The starting design is a 79-residue helical minibinder directed at the tRNA(fMet)-specific endonuclease VapC from Halobacteria, and it sits with its third and fourth helices laid against the target. None of the binders described here has been made or tested, so their structures and binding effects alike are computed predictions.

Target sequence: MKLLETSFLVDYLNEQPYTIEYLEANAQAEYAISTITLYEVYAGAIRSTASGETIETITDAIAWADVVAFDESAAREAADIRAALLDRGSSIPAPDILNTGVARSLGCELIATDEHFAEIPQLNTHNPRDSHS

Starting design: MEERFRKAVEDYLKELPEELKERLASKGFPVERLTEIGVQFMMMFYRKYKDKMSEEEALREAAERAALFLQRVMRKALR

Predicted starting complex, target first:
Amino acid sequence: MKLLETSFLVDYLNEQPYTIEYLEANAQAEYAISTITLYEVYAGAIRSTASGETIETITDAIAWADVVAFDESAAREAADIRAALLDRGSSIPAPDILNTGVARSLGCELIATDEHFAEIPQLNTHNPRDSHS
Amino acid sequence: MEERFRKAVEDYLKELPEELKERLASKGFPVERLTEIGVQFMMMFYRKYKDKMSEEEALREAAERAALFLQRVMRKALR
């Protein structure tokens, strides 16, 4: 299962070519989107009065993916990740740490474009802008 | 072009058993919603294909990919 991180989802909703290419090349994969990422995307859509995006249009656009909650298991993983990052002096935004906790708790590959996700211990990450297809 | 996308999706969904369509509707996916979702997928894939092959080939390829994504939507709804 592949967990789609917030930056990828935003780019997908904006129809950025690399996201469409990635999804086509991996059309048979199982995809998940965390409730952390949905919160960020929904919050953005609610504040944009000029956007045609609504919670309803976003929900339809991602209907092919599982929505996965930030649950107790994800919270334990995120706490462990946060502690490891603090021990090494790394600074990663809290929502990103929470998303990596979801990915690790489920054994997902994290699909993200930010390089700092590669620093997360015991997490498989893939940057689709580095596609080998 | 949207009308051709809609017809292709509608033709695909008409092949589904009526019992399956009733179950999907009870899960929040009436045929009308599935149709709009499928049109979005066809538009996305057609834009990628239209410059690489004939219009008819591009429509056929887009419909095939859209059906895979629609099957994913339906499979998840029925869990």

Along helix 3, the binder's Arg33 and Ile37 meet target Asp60, Phe41 rests on target Trp64, and Met44 lies against target Ile20. Further along, Arg47 pairs with target Glu15, while Phe45, Lys48 and Tyr49 gather around target Glu24. From helix 4, the binder's Phe69, Arg72 and Val73 also touch Trp64, and Lys76 and the terminal Arg79 reach target Asp66. Each round mutates the binder and compares the variant with the reference, the best design up to that point, which is initially the starting design.

Round 1 changes phenylalanine 45 to leucine, at a helix 3 position where the ring lies against target Glu24. For this variant, we would expect binding on par with that of the reference, and the mutation is not kept. Leucine touches the same glutamate, which suggests that a smaller aliphatic side chain can supply what the ring offers here.

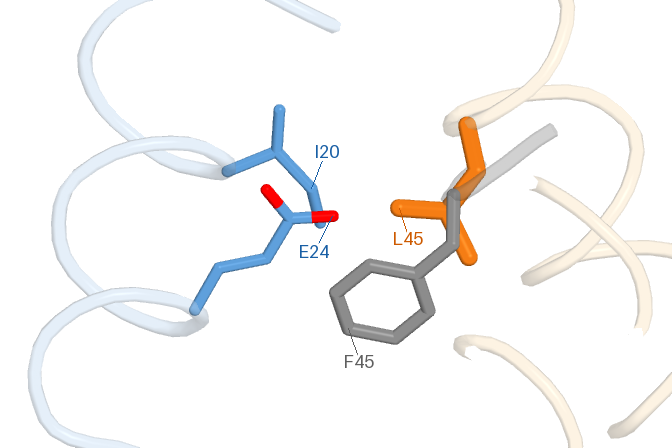
Phenylalanine 45 to leucine beside target Ile20 and Glu24, with the old side chain in gray, the new one in orange and the target's residues in blue. Here and below, any dashes link polar atoms that lie close in one sampled model; the text follows the consensus of the predictions, so the two can differ.

Round 2 combines phenylalanine 69 to aspartate with lysine 76 to tyrosine, both on helix 4. Phe69 packs against target Leu23 and Trp64, and Lys76 against target Ala65 and Asp66. The model suggests that the pair leaves affinity lower than before, so the reference stands. The variant cannot be placed reliably on the target. A carboxylate facing leucine and tryptophan would probably lose its water without gaining a partner, although that cost cannot be separated from the effect of the tyrosine.

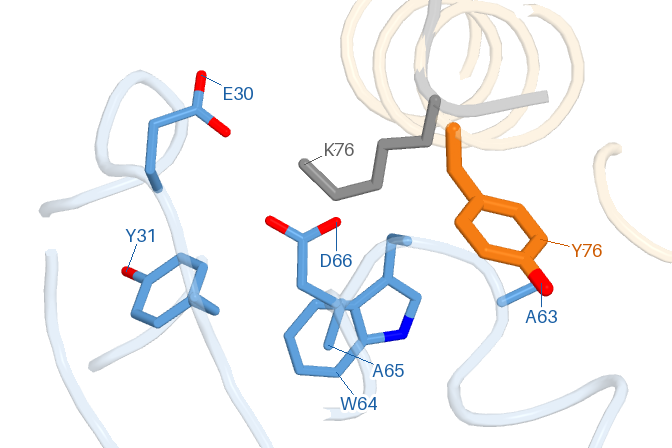
Lysine 76 to tyrosine, overlaid on the reference pose, near target Trp64, Ala65 and Asp66.

In round 3 the mutation is tyrosine 49 to lysine, replacing a helix 3 residue that both touches and hydrogen bonds to target Glu24. Predicted binding stays put, and tyrosine is retained. The new lysine forms a salt bridge with Glu24, and the binder's neighbouring Lys48 gains contact with target Ile20. One polar interaction appears to have been traded for another of similar worth.

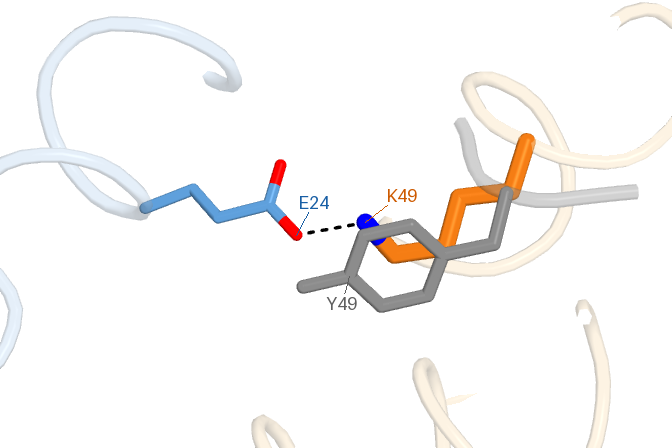
Tyrosine 49 to lysine beside target Glu24.

Round 4 changes isoleucine 37 to histidine, where helix 3 leans on target Asp60. With this mutation, computed binding drops, and the variant is set aside. No dependable pose emerges to explain the loss, though a flat, polar imidazole may fit poorly in the space that the branched hydrocarbon fills.

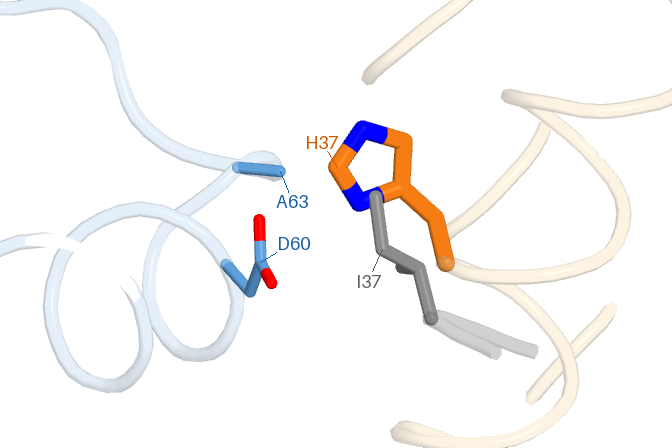
Isoleucine 37 to histidine with target Asp60 and Ala63.

Round 5 takes glutamine 40 to methionine, at a helix 3 site that only grazes target Ala61. We would expect this variant to bind more weakly than the reference, so glutamine stays. Its position on the target is uncertain, and the slight original contact says little about the cause. One possibility is that the amide is useful near target Asp60, to which methionine cannot donate a hydrogen bond.

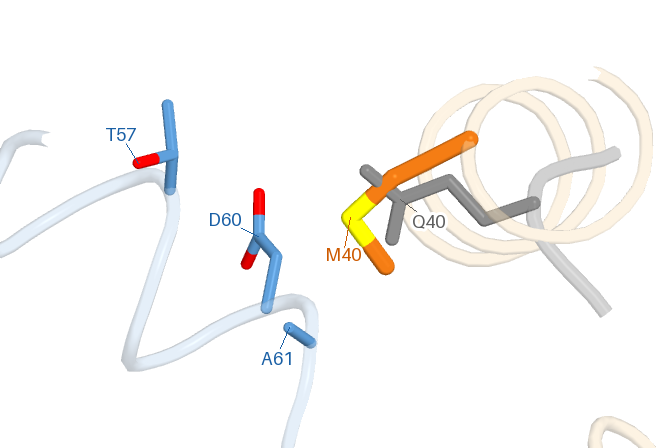
Glutamine 40 to methionine with target Thr57, Asp60 and Ala61.

Round 6 changes phenylalanine 45 to lysine, again replacing the ring that rests on target Glu24. The model puts affinity far lower than before, and the mutation is discarded. Although lysine could in principle pair with the glutamate, no well-defined complex is obtained. Since leucine is tolerated, the position probably needs a nonpolar side chain, whether for nearby target Ile20 and Leu23 or for the binder's own packing.

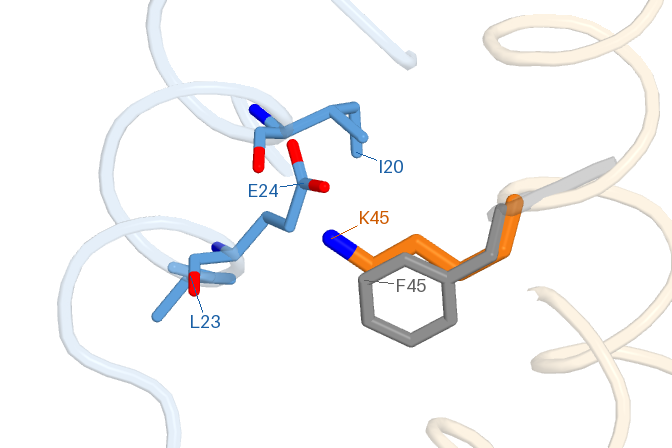
Phenylalanine 45 to lysine, overlaid on the reference pose, with target Ile20, Leu23 and Glu24.

Round 7 turns to helix 4 with arginine 72 to tyrosine. The arginine hydrogen bonds to the backbone of target Ala27 and Ala29 and lies against Trp64. Here predicted binding goes down sharply, leaving the reference unchanged. The variant's contacts cannot be assigned with confidence, but a rigid ring may be unable to follow the path that the flexible arginine takes between the target's loop and its tryptophan.

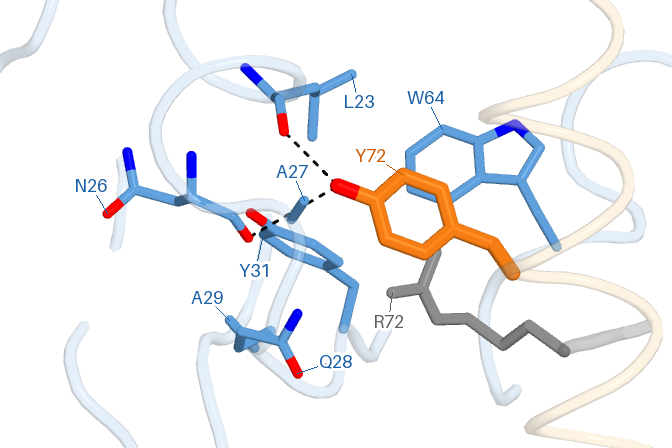
Arginine 72 to tyrosine among target Ala27, Ala29, Tyr31 and Trp64.

Round 8 pairs arginine 72 to phenylalanine with arginine 79 to lysine. The first arginine spans the target's Ala27 loop and Trp64, and the second makes a salt bridge with target Asp66. Given both mutations, modelled binding falls steeply, and neither is carried forward. There is no trustworthy pose to inspect. Lysine preserves the terminal charge, so the resemblance to round 7 casts suspicion on the ring, but this round does not isolate it.

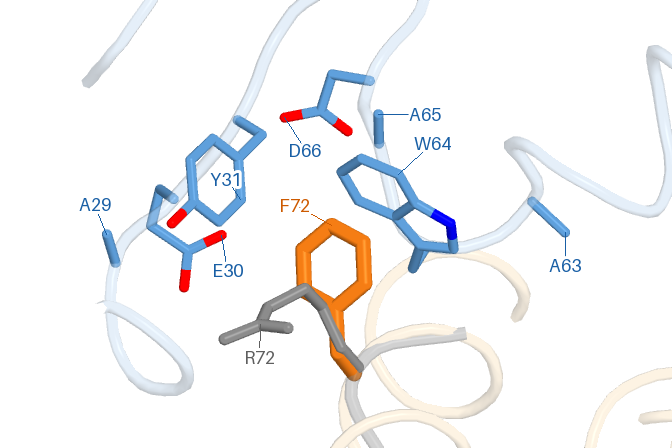
Arginine 72 to phenylalanine, overlaid on the reference pose, near target Ala29, Tyr31 and Trp64.

Round 9 introduces arginine 33 to lysine and lysine 76 to tyrosine, altering the salt bridge to target Asp60 and the packing against target Ala65 and Asp66. Binding is expected to be weaker than that of the reference, which is retained. The docking is unresolved. The shorter lysine might reach Asp60 less well, or the tyrosine might forfeit a useful positive charge near Asp66, and both could contribute.

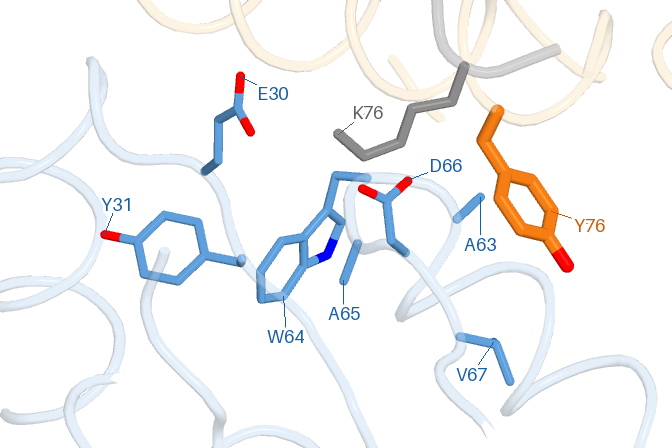
Lysine 76 to tyrosine near target Glu30, Tyr31, Ala65 and Asp66.

Round 10 makes two mutations on helix 4, arginine 72 to isoleucine and arginine 75 to lysine. Arg72 holds the backbone of target Ala27 and Ala29, whereas Arg75 merely brushes target Glu30. The model suggests that affinity remains about where it was, and the pair is not adopted. Ile72 makes only glancing contact with target Ala27 and Trp64, Lys75 has no lasting partner, and the binder's Lys48 picks up target Ile20. The backbone hydrogen bonds thus seem dispensable, which points to shape as the likelier difficulty with the aromatic replacements.

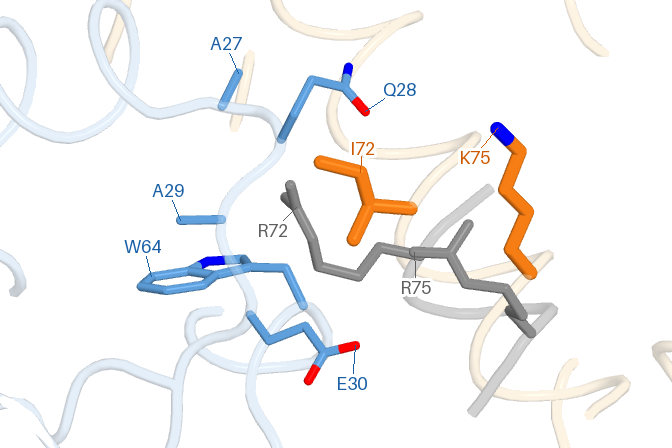
Arginine 72 to isoleucine and arginine 75 to lysine with target Ala27, Glu30 and Trp64.

Round 11 joins arginine 33 to proline with lysine 76 to arginine, at the positions facing target Asp60 and target Ala65 and Asp66, respectively. Binding goes down in the prediction, and both mutations are dropped. No clear binding mode is found. Proline cannot make the salt bridge and tends to disturb a helix, which offers a plausible cause, though the bulkier arginine at position 76 may share responsibility.

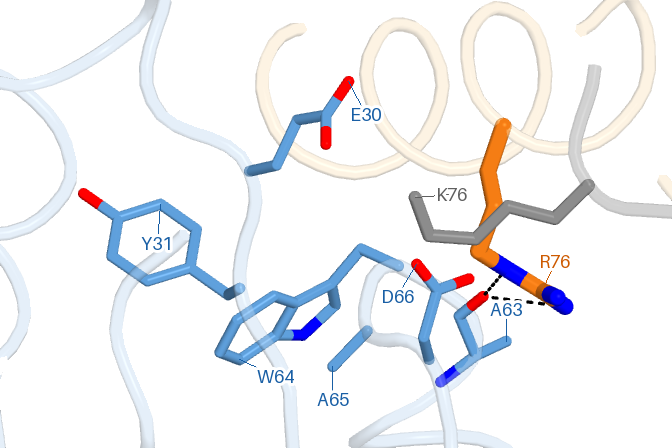
Lysine 76 to arginine near target Ala63, Trp64, Ala65 and Asp66.

Round 12 changes arginine 72 to methionine alone, again removing the group that bonds to the target's Ala27 and Ala29 backbone beside Trp64. Predicted binding rises greatly, and this variant becomes the reference. Met72 packs against target Ala27, Tyr31 and Trp64, and its flexible, unbranched, uncharged side chain probably suits this largely nonpolar patch better than a charged group, a rigid ring or the shorter isoleucine.

The contacts of helix 3 shift as well. The binder's Ile37 gains target Ala63, and Gln40 settles against target Asp60 and Ala61. Meanwhile Met44 leaves target Ile20, and Lys48 and Tyr49 lose their polar bonds to target Glu24, so the new reference presents this helix somewhat differently.

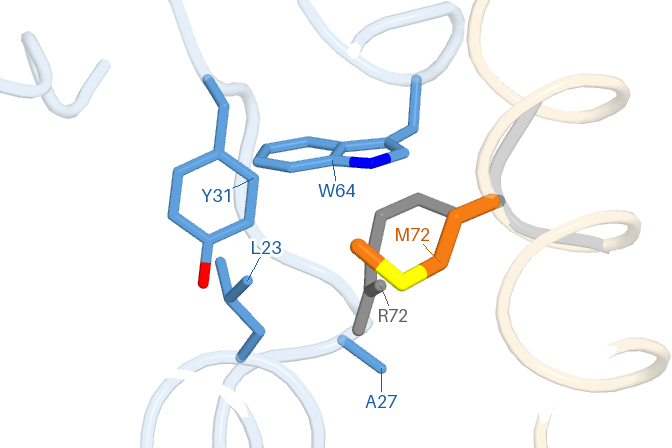
Arginine 72 to methionine, with the old binder laid onto the new pose, among target Leu23, Ala27, Tyr31 and Trp64.

Round 13 combines arginine 47 to histidine with arginine 65 to phenylalanine. In the current reference, Arg47 forms a salt bridge with target Glu15, while Arg65, on helix 4, lies across target Ile20 and Glu24 and pairs with the latter. For this variant we would expect far weaker binding, and it is not kept. His47 scarcely reaches Glu15, and Phe65 touches Glu24 without answering its charge. The binder's Arg75 gains target Gln28, but the recent packing gains of Ile37 and Gln40 disappear. Losing the salt bridges to an acidic surface is the likely cause, in proportions that remain unknown.

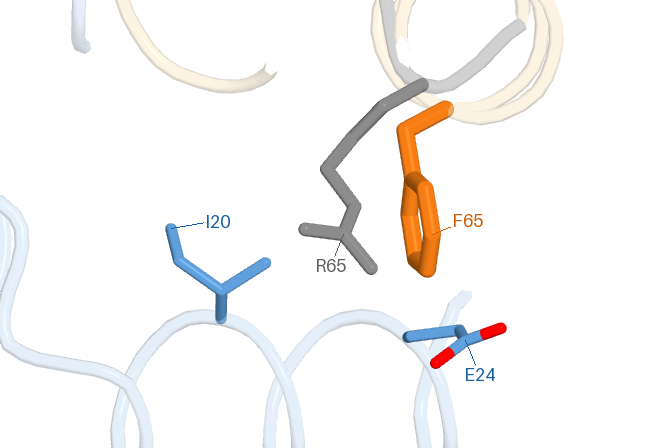
Arginine 65 to phenylalanine with target Ile20 and Glu24.

Round 14 changes glutamine 40 to asparagine and arginine 47 to tyrosine. Gln40 lies against target Thr57, Asp60 and Ala61, and Arg47 pairs with target Glu15. The model indicates lower affinity than before, so the reference holds. The shorter Asn40 retains only Asp60, and Tyr47 finds no stable contact with the target. Reduced reach at one site and lost charge at the other could each account for the decline.

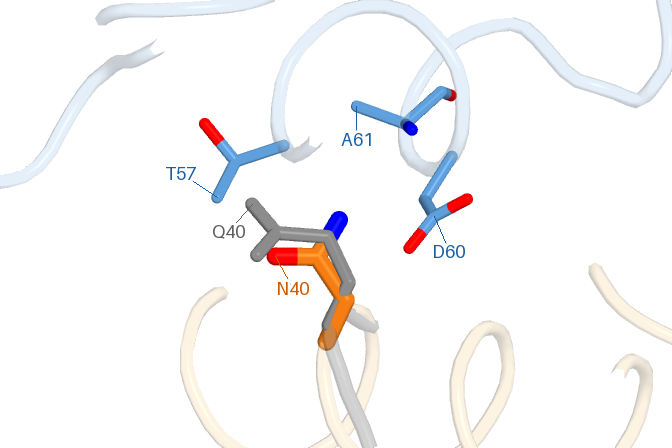
Glutamine 40 to asparagine with target Thr57, Asp60 and Ala61.

Round 15 takes valine 73 to isoleucine, where helix 4 meets target Ala63 and Trp64. Computed binding is essentially unmoved, and valine remains. Isoleucine keeps the same partners. The binder's loop residue Phe29 now touches Ala63, while Ile37 loses that contact and Gln40 loses its packing on target Asp60 and Ala61. The extra carbon seems to be accommodated by a small rearrangement with no net benefit.

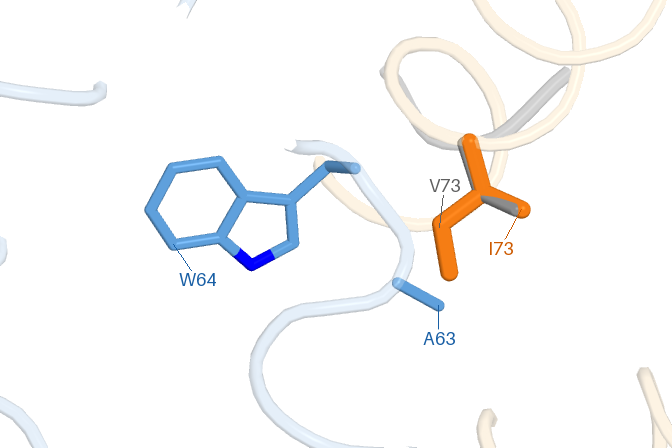
Valine 73 to isoleucine against target Ala63 and Trp64.

Round 16 couples methionine 72 to tryptophan with lysine 76 to serine. Met72 sits among target Ala27, Tyr31 and Trp64, while Lys76 runs along target Trp64, Ala65 and Asp66 and hydrogen bonds to the backbone of Ala63 and Ala65. With these mutations, predicted binding drops heavily, and the variant is rejected. It has no reliably defined pose. The indole may be too large, in keeping with the other aromatic variants at position 72, and serine is probably too short to replace the lysine's bonds.

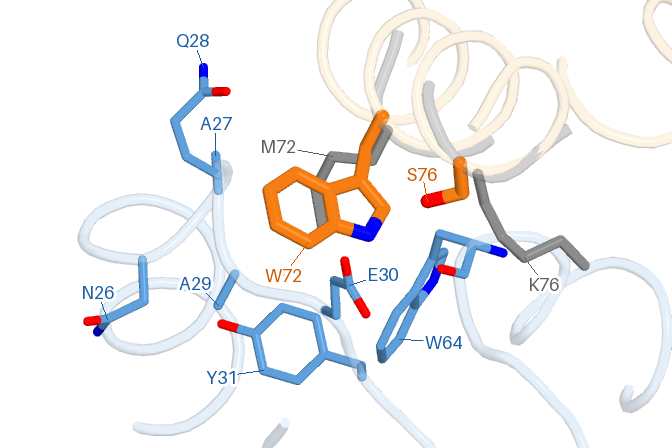
Methionine 72 to tryptophan and lysine 76 to serine, overlaid on the reference pose, near target Ala27, Tyr31 and Trp64.

Round 17 changes phenylalanine 45 to tryptophan, at a site that now only skims target Ile20. We would expect weaker binding than the reference offers, so phenylalanine is kept. Trp45 packs more fully on Ile20 and the binder's Arg75 reaches target Gln28, but Ile37 parts from target Ala63 and Gln40 from target Ala61. The larger ring may buy local contact at the expense of how the rest of helix 3 is seated.

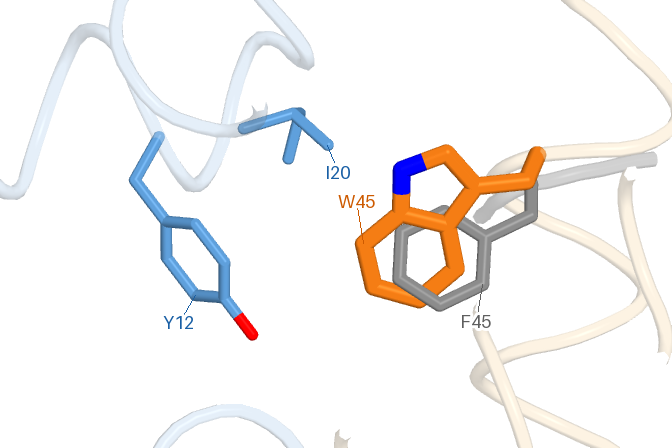
Phenylalanine 45 to tryptophan with target Tyr12 and Ile20.

Round 18 alters adjacent residues of helix 3, lysine 48 to methionine and tyrosine 49 to glutamate. In the reference, Lys48 touches target Glu15 without a salt bridge, and Tyr49 has no persistent target contact. The model suggests that the pair leaves affinity higher than before, and the variant becomes the reference. Met48 packs against target Glu15, Pro17 and Ile20, while Glu49 stays free of the target. Ile37 gives up target Ala63, and Gln40 its packing on target Asp60 and Ala61. The wider nonpolar contact of methionine is a plausible explanation, but an indirect contribution from the glutamate cannot be excluded.

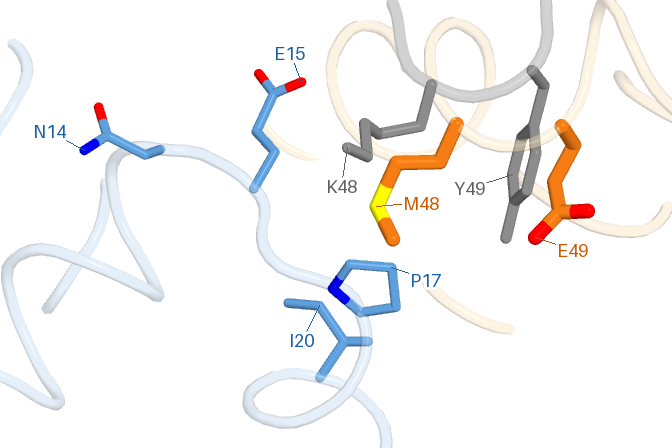
Lysine 48 to methionine and tyrosine 49 to glutamate near target Glu15, Pro17 and Ile20.

Round 19 combines arginine 47 to glutamate with methionine 72 to lysine, replacing the partner of target Glu15 and the side chain lodged among target Ala27, Tyr31 and Trp64. Predicted binding goes down by a wide margin, and neither mutation is retained. Glu47 hardly touches Glu15, whose charge it now shares, and Lys72 hydrogen bonds to the Ala27 backbone and keeps Trp64 but loses Tyr31. Elsewhere, the binder's Ile37, Gln40 and Arg65 gain packing, but Arg33 loses its salt bridge to target Asp60 and Leu68 leaves target Glu24 and Ala27. Charge repulsion and poorer nonpolar packing may well act together.

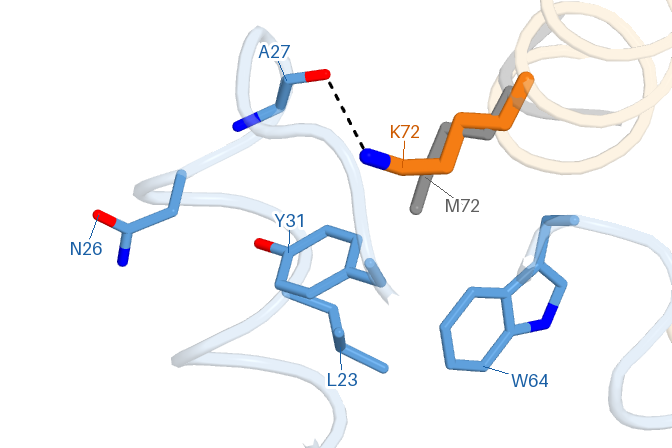
Methionine 72 to lysine among target Leu23, Ala27, Tyr31 and Trp64.

The best design of the series is therefore that of round 18, which carries arginine 72 to methionine, lysine 48 to methionine and tyrosine 49 to glutamate. It is predicted to bind far more strongly than the starting design, and its interface is modelled with confidence.

Final design: MEERFRKAVEDYLKELPEELKERLASKGFPVERLTEIGVQFMMMFYRMEKDKMSEEEALREAAERAALFLQMVMRKALR

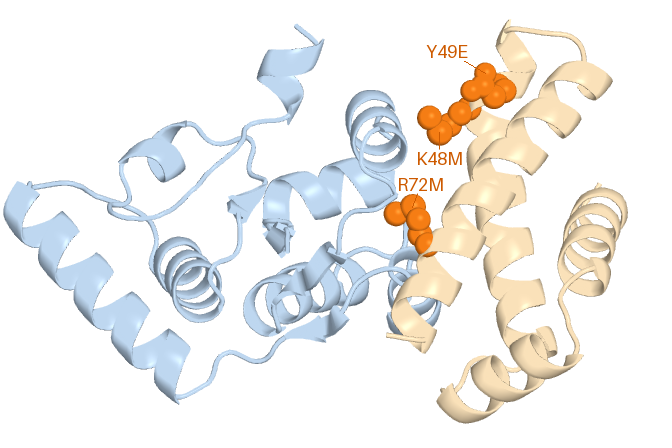
The whole final complex, with the target in pale blue, the binder in pale orange and the side chains that differ from the start as orange spheres.

Taken together, the predictions favor a binder that covers the target's Trp64 and Ile20 regions with nonpolar side chains of moderate size. The binder's Phe41, Phe69, Met72 and Val73 surround Trp64, while Phe45, Met48 and Phe69 meet Ile20. The clearest preference is for methionine at position 72, where it also reaches target Tyr31. Methionine at position 48 is favored too, though it appears only alongside Glu49. Isoleucine is tolerated at position 73, as is leucine at position 45 in the starting design.

Around this centre, the predictions favor long, positively charged side chains facing the target's acids: Arg33 for Asp60, Arg47 for Glu15, Arg65 for Glu24, and Arg79 for Glu30 and Asp66, with Lys76 bonding to the target backbone at Ala63. Support for these comes from modelled contacts and paired mutations, so their individual weights are uncertain. Near target Asp60, isoleucine is preferred to histidine at binder position 37, and glutamine, which hydrogen bonds to that aspartate in the final design, to methionine at position 40. The predictions argue against aromatic rings at position 72, lysine or tryptophan at position 45, and combinations that add charge to the nonpolar centre or strip it from the basic rim.